# Nanobody substitutions at the interface with SdhE

The target is the FAD assembly factor SdhE from Alphaproteobacteria, a small protein that helps attach flavin to succinate dehydrogenase. The binder is a nanobody of 122 residues.

Target sequence: MKTIHKKLLYQSCYIGSKENDLIFGGFAKRYLQVLTQKELELYQDLLSHSDGDLYRWVTRAQPFPHKYQGRLSQLLIEYSLEIGVS

Starting nanobody: QVQLVESGGGLVQAGGSLRLSCAASGRTSSINGTGWFRQAPGKERDIVAAIGRYGTPPYYADSVKGRFTISRDNAKNTVYLQMNSLKPEDTAVYYCNALARGASPDGVYDSWGQGTQVTVSS

Backbone model:
Amino acid sequence: MKTIHKKLLYQSCYIGSKENDLIFGGFAKRYLQVLTQKELELYQDLLSHSDGDLYRWVTRAQPFPHKYQGRLSQLLIEYSLEIGVS
Amino acid sequence: QVQLVESGGGLVQAGGSLRLSCAASGRTSSINGTGWFRQAPGKERDIVAAIGRYGTPPYYADSVKGRFTISRDNAKNTVYLQMNSLKPEDTAVYYCNALARGASPDGVYDSWGQGTQVTVSS
């Protein structure tokens, strides 16, 4: 596992609220190694947002900001649906 | 904003045990997670174990599972790494890292300690 993947995995698992640690930690374990470099940079930037914003976006209470829309946000939404978060 | 001090390193024979401590000070209420990393000579700093504020299970690298245990004492603002059944390949400088949210910037940042040397002789 590359150094950037290890740091993002650590950050995803332990960065926020109980709910966001579960969602983003699980997502990172499954998908970080298949993201493109651009998607990894977007993901790292995404994690800088508040716990409230992150939760509202992945649960579809609000749309992701345009800069994140694409394969990354689609995978995040899919993962959230798979694990039953709504 | 957060300061970390590692302690508990030293020289120990293979099969022995050590307990590392990572004491946090400053804005400790902003810490969401703490990780132990290690760096052997000529290698990149690598994650060993991590623990969060909430109920997420601790993380362990495969090379230390079953031998190392991470724990947290909130009253002392200290995270511990209990290292049992030590092997020569565990020889490294061990660093703790804290993940926190700052007031400015309000995103996530990390803070590192100075490191503590662990040497395991055969």

Both chains are numbered sequentially, without an antibody numbering scheme. The site on the target comprises a helical stretch bearing Lys6, Lys7, Tyr10, Gln11 and Tyr14, the following loop from Ile15 to Ser17, Lys18 just beyond it, and a separate patch from Leu47 to Asp51. All structures and outcomes here come from computation, and none reflects a measured affinity.

Each variant is built on and compared with the reference, the best design up to that point. Substituted residues always belong to the binder.

## CDR3 and CDR1, from Lys7 to Asp51 of the target

Gly107→Glu alters a CDR3 residue that only grazes target Ser48. The substitution is predicted to leave affinity about the same. Glutamate also just grazes Ser48, so the added charge seems to find no partner, and the starting design remains the reference.

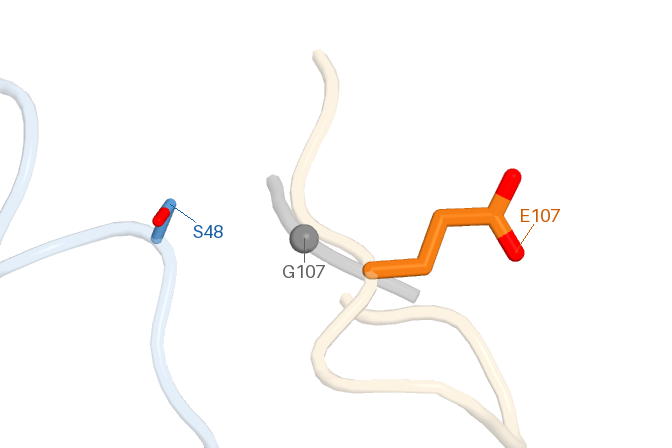
Gly107→Glu beside target Ser48, with the old side chain in gray, the new one in orange and target residues in blue. Throughout, dashed lines are the polar contacts of just the one model drawn; only those that persist from model to model count as bonds in the text.

Asp110→Glu lengthens a CDR3 side chain that forms a salt bridge with target Lys7. This variant is expected to roughly equal the reference in binding. Glu110 hydrogen-bonds to target Gln11 in place of the salt bridge, and binder Asp46 stops packing on target Lys6. The exchange appears even and is not kept.

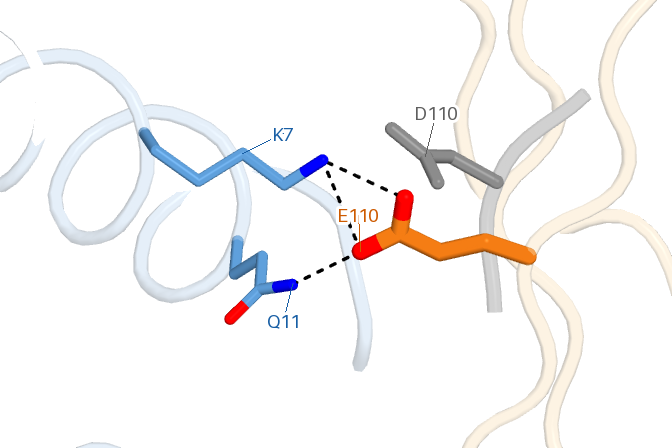
Asp110→Glu with target Lys7 and Gln11.

Asp106→Glu + Gly107→Tyr + Asp110→Glu combines that same lengthening with changes to two CDR3 residues that skim target Ser48. With these substitutions, the nanobody is predicted to be a tighter partner, and it becomes the reference. Glu110 now reaches both Lys7 and Gln11 of the target. Glu106 packs on target Ser50, despite the like charge of Asp51 nearby, while Tyr107 makes no lasting contact. Binder Val108 gains packing on Ser48, and Asp46 again loses its packing on Lys6. Since Asp110→Glu alone was neutral, the gain probably needs at least one of the other changes.

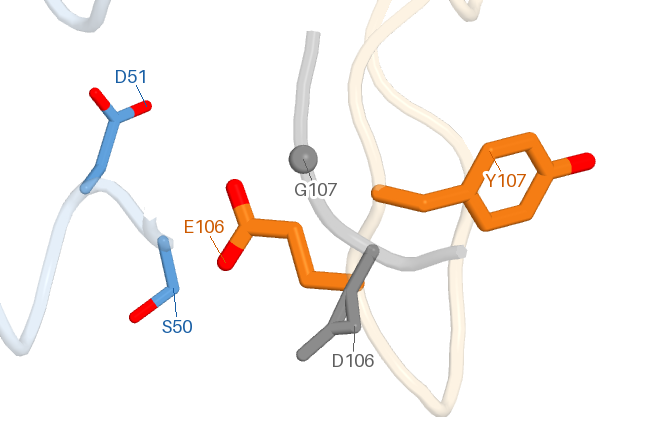
Asp106→Glu + Gly107→Tyr near target Ser50 and Asp51, with the old binder laid onto the new pose.

Gly33→Ile + Glu106→His + Glu110→Asp changes a CDR1 glycine that shares a backbone hydrogen bond with target Tyr14, along with the glutamates facing Ser50 and Lys7/Gln11. In predicted binding, this set falls far below the reference. No reliable pose emerges. A branched side chain at position 33 may obstruct the approach to Tyr14, but the three effects cannot be separated.

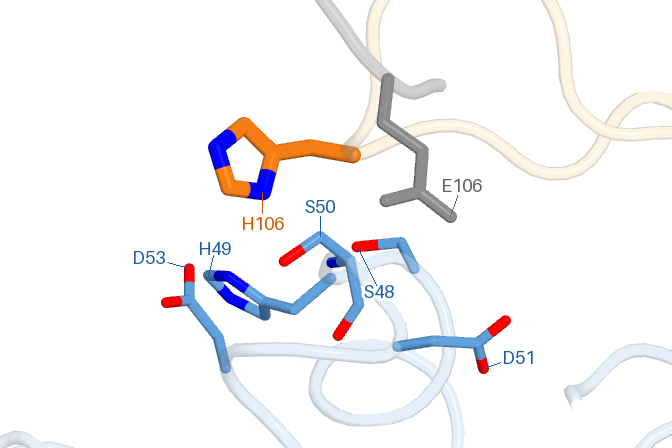
Glu106→His near target Ser48, His49, Ser50, Asp51 and Asp53, with the variant laid onto the earlier design's pose.

Arg101→Tyr replaces a CDR3 arginine that packs on and forms a salt bridge with target Asp51, and hydrogen-bonds to the backbone of Ile15 and His49. The substitution severely compromises predicted affinity. Tyr101 holds no stable contact, and CDR1 and CDR2 rearrange, gaining contacts with target Gly16 while losing some with Tyr14. A neutral ring probably cannot replace a flexible cation among a carboxylate and backbone carbonyls, so Arg101 stays.

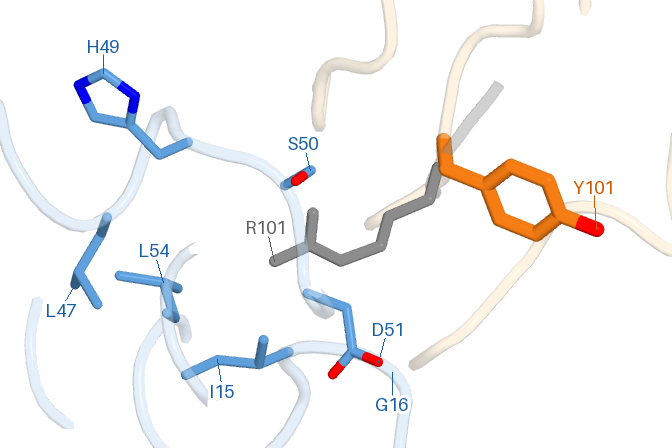
Arg101→Tyr among target Ile15, Gly16, Leu47, His49, Ser50, Asp51 and Leu54.

## CDR2 and CDR3 on either side of target Ile15

Pro57→Phe changes a CDR2 residue whose backbone hydrogen-bonds to target Tyr14. The variant is expected to fall short of the reference in binding. Phe57 keeps that bond and reaches target Leu22, but binder Tyr54 loses its packing on Ser17, Thr56 its packing on Tyr14, and Tyr59 its backbone bond to Tyr14. Proline may hold the loop in a shape worth more than the added hydrophobic contact, and it is retained.

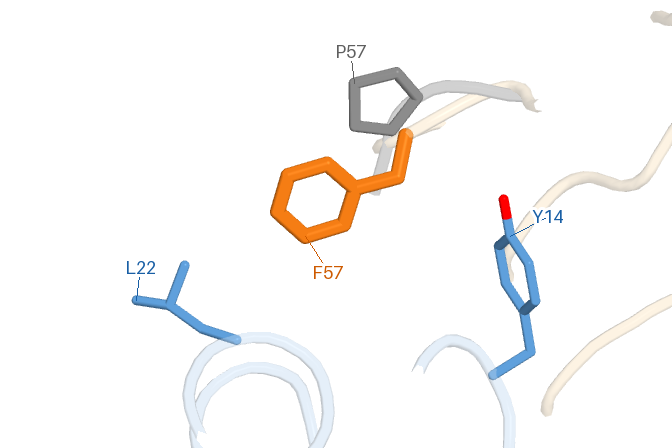
Pro57→Phe with target Tyr14 and Leu22.

Val108→Lys puts a charge on a CDR3 residue that packs on target Ile15 and Ser48. The target is predicted to find this nanobody a tighter partner, making it the new reference. Lys108 forms a salt bridge with target Asp51 and hydrogen-bonds to the backbone of Leu47 and His49. As with Arg101, a long cation seems well matched to this oxygen-rich patch. The gain comes even though binder Gly33, Pro57 and Tyr59 lose backbone bonds to Tyr14, while Ala50 gains one and Asn32 and Tyr54 settle against target Gly16.

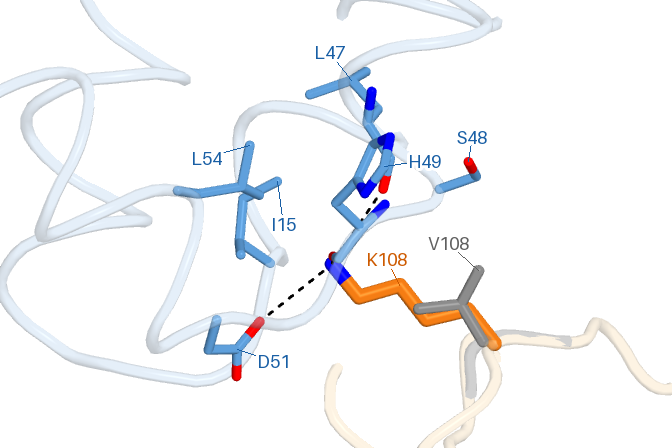
Val108→Lys among target Ile15, Leu47, Ser48, His49, Asp51 and Leu54.

Leu99→Arg alters a CDR3 residue packed against target Tyr10, Gln11 and Tyr14. Compared with the reference, it is predicted to bind far more weakly, and it is set aside. The complex has no dependable pose. The likely cost is burying a charge between aromatic rings, where leucine supplies a nonpolar surface.

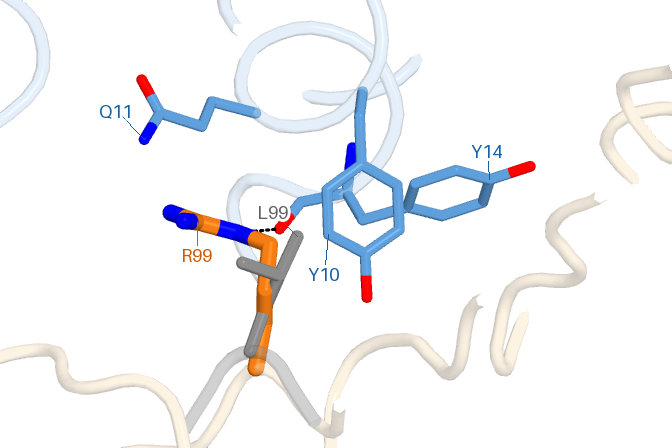
Leu99→Arg with target Tyr10, Gln11 and Tyr14.

Ala100→Val enlarges the adjacent CDR3 residue, which has no consistent contact with the target. The substitution boosts predicted affinity and is carried forward. Val100 makes no consistent contact either. However, binder Pro57 and Tyr59 recover their backbone bonds to Tyr14 and Tyr59 packs on it, while the Gly16 contacts and the Ala50 backbone bond disappear. The effect seems indirect, perhaps because the branched side chain steadies CDR3.

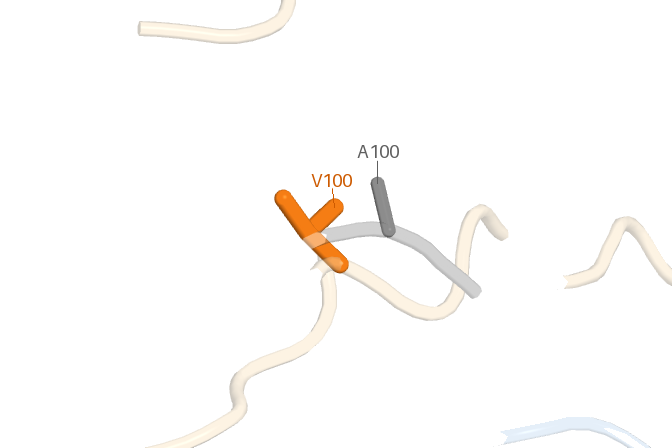
Ala100→Val, with no target residue close enough to be drawn.

## The binder surface facing target Tyr10 and Tyr14

Ala50→Leu enlarges a CDR2 residue that packs on both target tyrosines. The variant is expected to fall far short of the reference in binding. Leu50 still touches both rings and adds a backbone bond to Tyr14, but binder Asn32, Phe37 and Ile47 lose packing on target Ile15, Lys7 and Tyr10, respectively. The larger side chain probably props the surfaces apart, and alanine stays.

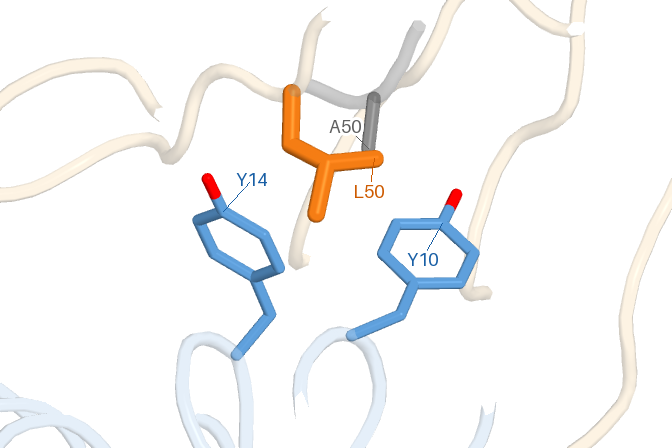
Ala50→Leu with target Tyr10 and Tyr14.

Ile51→Pro + Tyr59→Phe + Leu99→Ile changes three neighbors of target Tyr14. In CDR2, Ile51 brushes it, and Tyr59 packs on it and bonds to it through the backbone, while Leu99 covers Tyr10, Gln11, Tyr14 and Ile15. With this set, the nanobody is predicted to be a much looser partner. Phe59 disengages, Ile99 no longer reaches Ile15, and binder Ala50 loses Tyr14. New contacts, including a Pro51 backbone bond to Tyr14 and a salt bridge from binder Arg53 to target Asp21, apparently do not compensate. No single substitution can be blamed, and none is kept.

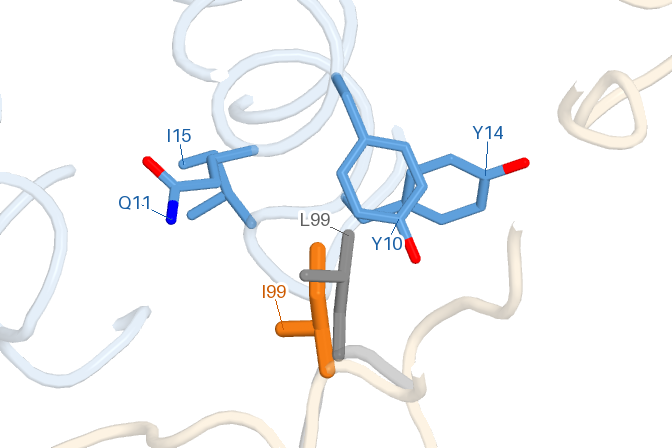
Leu99→Ile with target Tyr10, Gln11, Tyr14 and Ile15.

Gly33→Ala + Gly102→Asn + Glu106→Gly alters a glycine now in only light contact with the two tyrosines, a CDR3 glycine with no regular partner, and the glutamate on target Ser50. This set lags far behind the reference in predicted binding. Ala33 packs on Tyr14, Gly106 makes a backbone bond with Ser50, and Asn102 stays unengaged. Binder Tyr59 and Leu99 both lose their packing on Tyr14, and Tyr54 leaves target Lys18, suggesting that the fit around Tyr14 is disturbed.

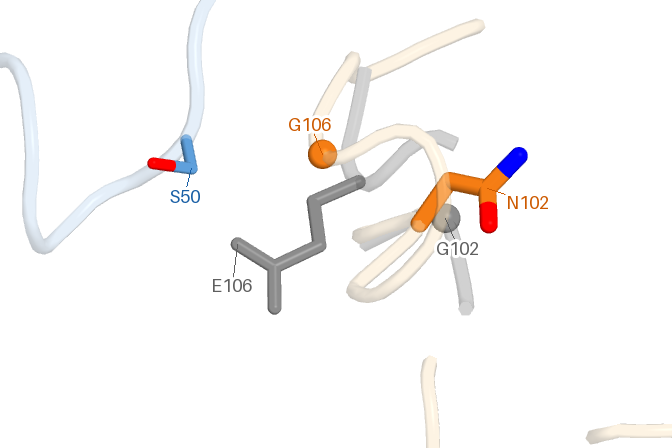
Glu106→Gly + Gly102→Asn near target Ser50.

Gly33→Ala alone adds just a methyl group where glycine skims target Tyr10 and Tyr14. It compromises predicted affinity, though less than the triple substitution does. Ala33 again packs on Tyr14 while Leu99 loses that contact. Binder Asn97 also loses its backbone bond to Tyr10, and Asn32 shifts its packing from Ile15 to Gly16. Even a methyl seems to displace better contacts, so glycine remains.

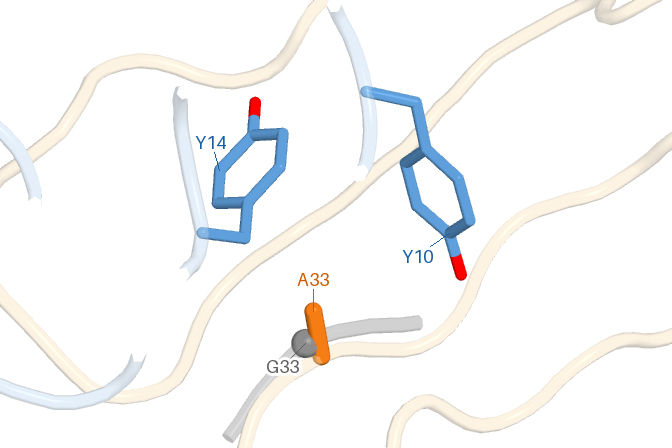
Gly33→Ala with target Tyr10 and Tyr14.

Ala98→Val changes a CDR3 residue in marginal contact with target Tyr10. The variant is expected to bind less well than the reference and is not adopted. Val98 remains marginal, and the only loss is the packing of binder Thr56 on Tyr14. The contacts do little to explain this result.

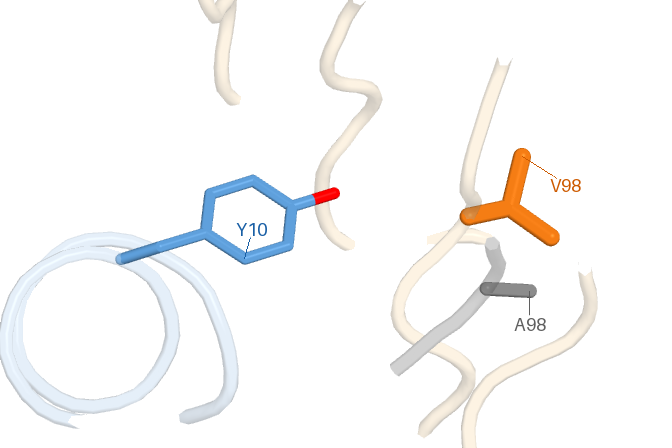
Ala98→Val beside target Tyr10.

Gly33→Thr places a branched, polar side chain at the glycine bordering both target tyrosines. The resulting nanobody is predicted to be a far looser partner, with no credible pose. Together with the alanine and isoleucine variants, this suggests that position 33 has little room for any side chain.

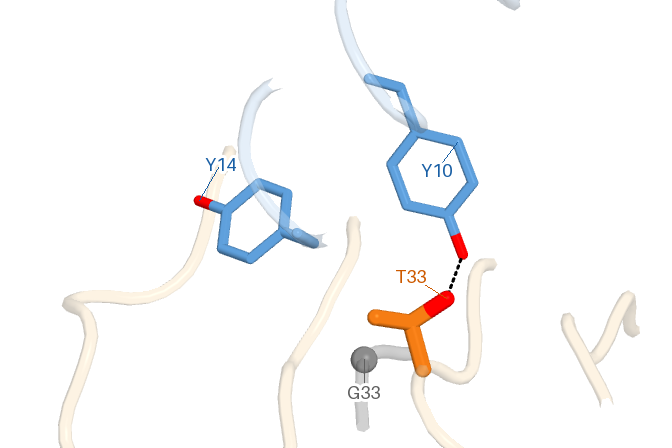
Gly33→Thr with target Tyr10 and Tyr14.

Gly35→Trp + Pro58→Glu + Leu99→Glu replaces a CDR1 glycine whose backbone bonds to target Tyr10, a CDR2 proline at the fringe of Tyr14, and the leucine spanning Tyr10 to Ile15. The set is predicted to bind far worse than the reference. No pose can be assigned with confidence. Bulk beside Tyr10 and a buried charge at position 99 are both plausible causes, though neither is isolated here.

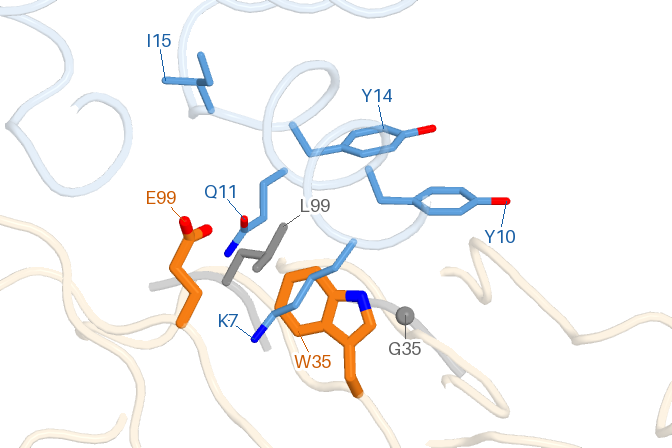
Leu99→Glu + Gly35→Trp with target Lys7, Tyr10, Gln11, Tyr14 and Ile15.

Ala50→Gln introduces a polar side chain where alanine rests on target Tyr10 and Tyr14. The substitution sharply lowers predicted affinity and leaves no trustworthy pose. Since nonpolar leucine also fares badly, size is the likely common problem, and the reference is unchanged.

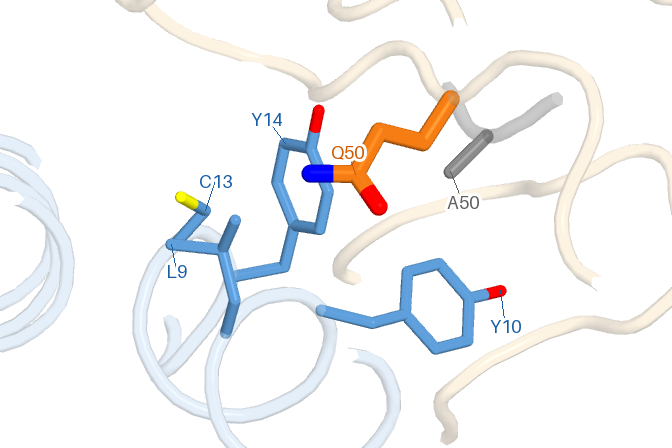
Ala50→Gln with target Leu9, Tyr10, Cys13 and Tyr14.

## The outer parts of CDR2 and CDR3

Gly55→Asp + Pro105→Thr + Glu106→Gly changes a CDR2 glycine and a CDR3 proline that lack persistent contacts, plus the glutamate packed on target Ser50. The variant is expected to bind about as well as the reference, which therefore stands. Asp55 forms a salt bridge with target Lys18, while Thr105 and Gly106 only graze the region around Ser50. Losses elsewhere, including binder Glu44 with Thr3, Tyr59 with Tyr14 and Leu99 with Ile15, may offset the new bridge. Glu106 thus appears dispensable, at least in this combination.

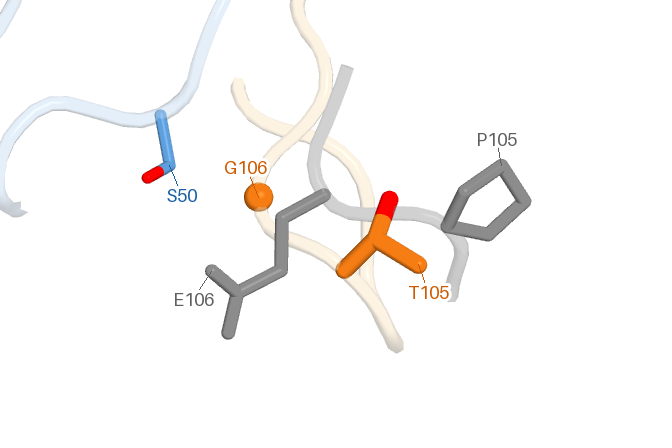
Glu106→Gly + Pro105→Thr near target Ser50.

## The resulting interface

The best design carries Ala100→Val + Asp106→Glu + Gly107→Tyr + Val108→Lys + Asp110→Glu, all in CDR3. It is predicted to bind far better than the starting nanobody, although confidence in its modelled interface is only moderate.

Final sequence: QVQLVESGGGLVQAGGSLRLSCAASGRTSSINGTGWFRQAPGKERDIVAAIGRYGTPPYYADSVKGRFTISRDNAKNTVYLQMNSLKPEDTAVYYCNALVRGASPEYKYESWGQGTQVTVSS

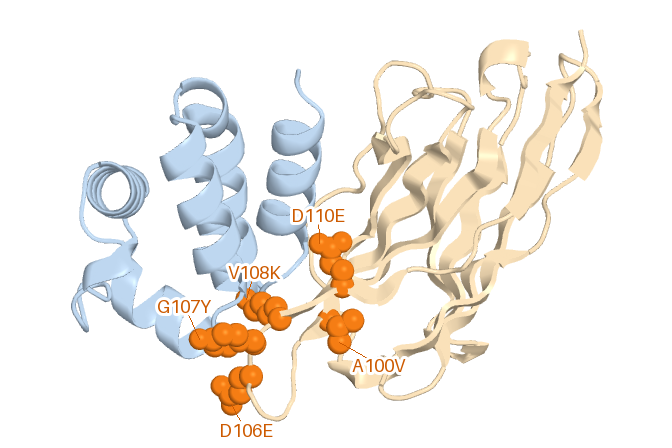
The whole final complex, with the target in pale blue, the binder in pale orange and the side chains that differ from the start as orange spheres.

## What the target asks of a binder

The predictions favor a close fit around target Tyr10 and Tyr14. That means glycine at binder position 33, alanine at 50 and nonpolar leucine at 99, with Gly35 and Asn97 bonding to Tyr10 and Phe37 and Ile47 packing on it. CDR2 does best with Pro57 in place, supporting Thr56 and Tyr59 against Tyr14.

Around this core, the predictions favor complementary charges. Lysine at binder position 108 suits target Asp51 and the nearby backbone. Arginine at 101 proved important there when tested, although it shows no steady contact in the final model. Acidic residues at 46 and 110 pair with target Lys6 and Lys7, and glutamate at 110 also reaches Gln11. Valine at 100 appears to help indirectly, whereas the individual value of Glu106 on Ser50 and Tyr107 on His49 remains unresolved.

The predictions disfavor added bulk at positions 33, 50 and 98, charge at 99, and an aromatic ring at 57 or 101. A new contact is a poor trade when it loosens the existing fit around the two tyrosines.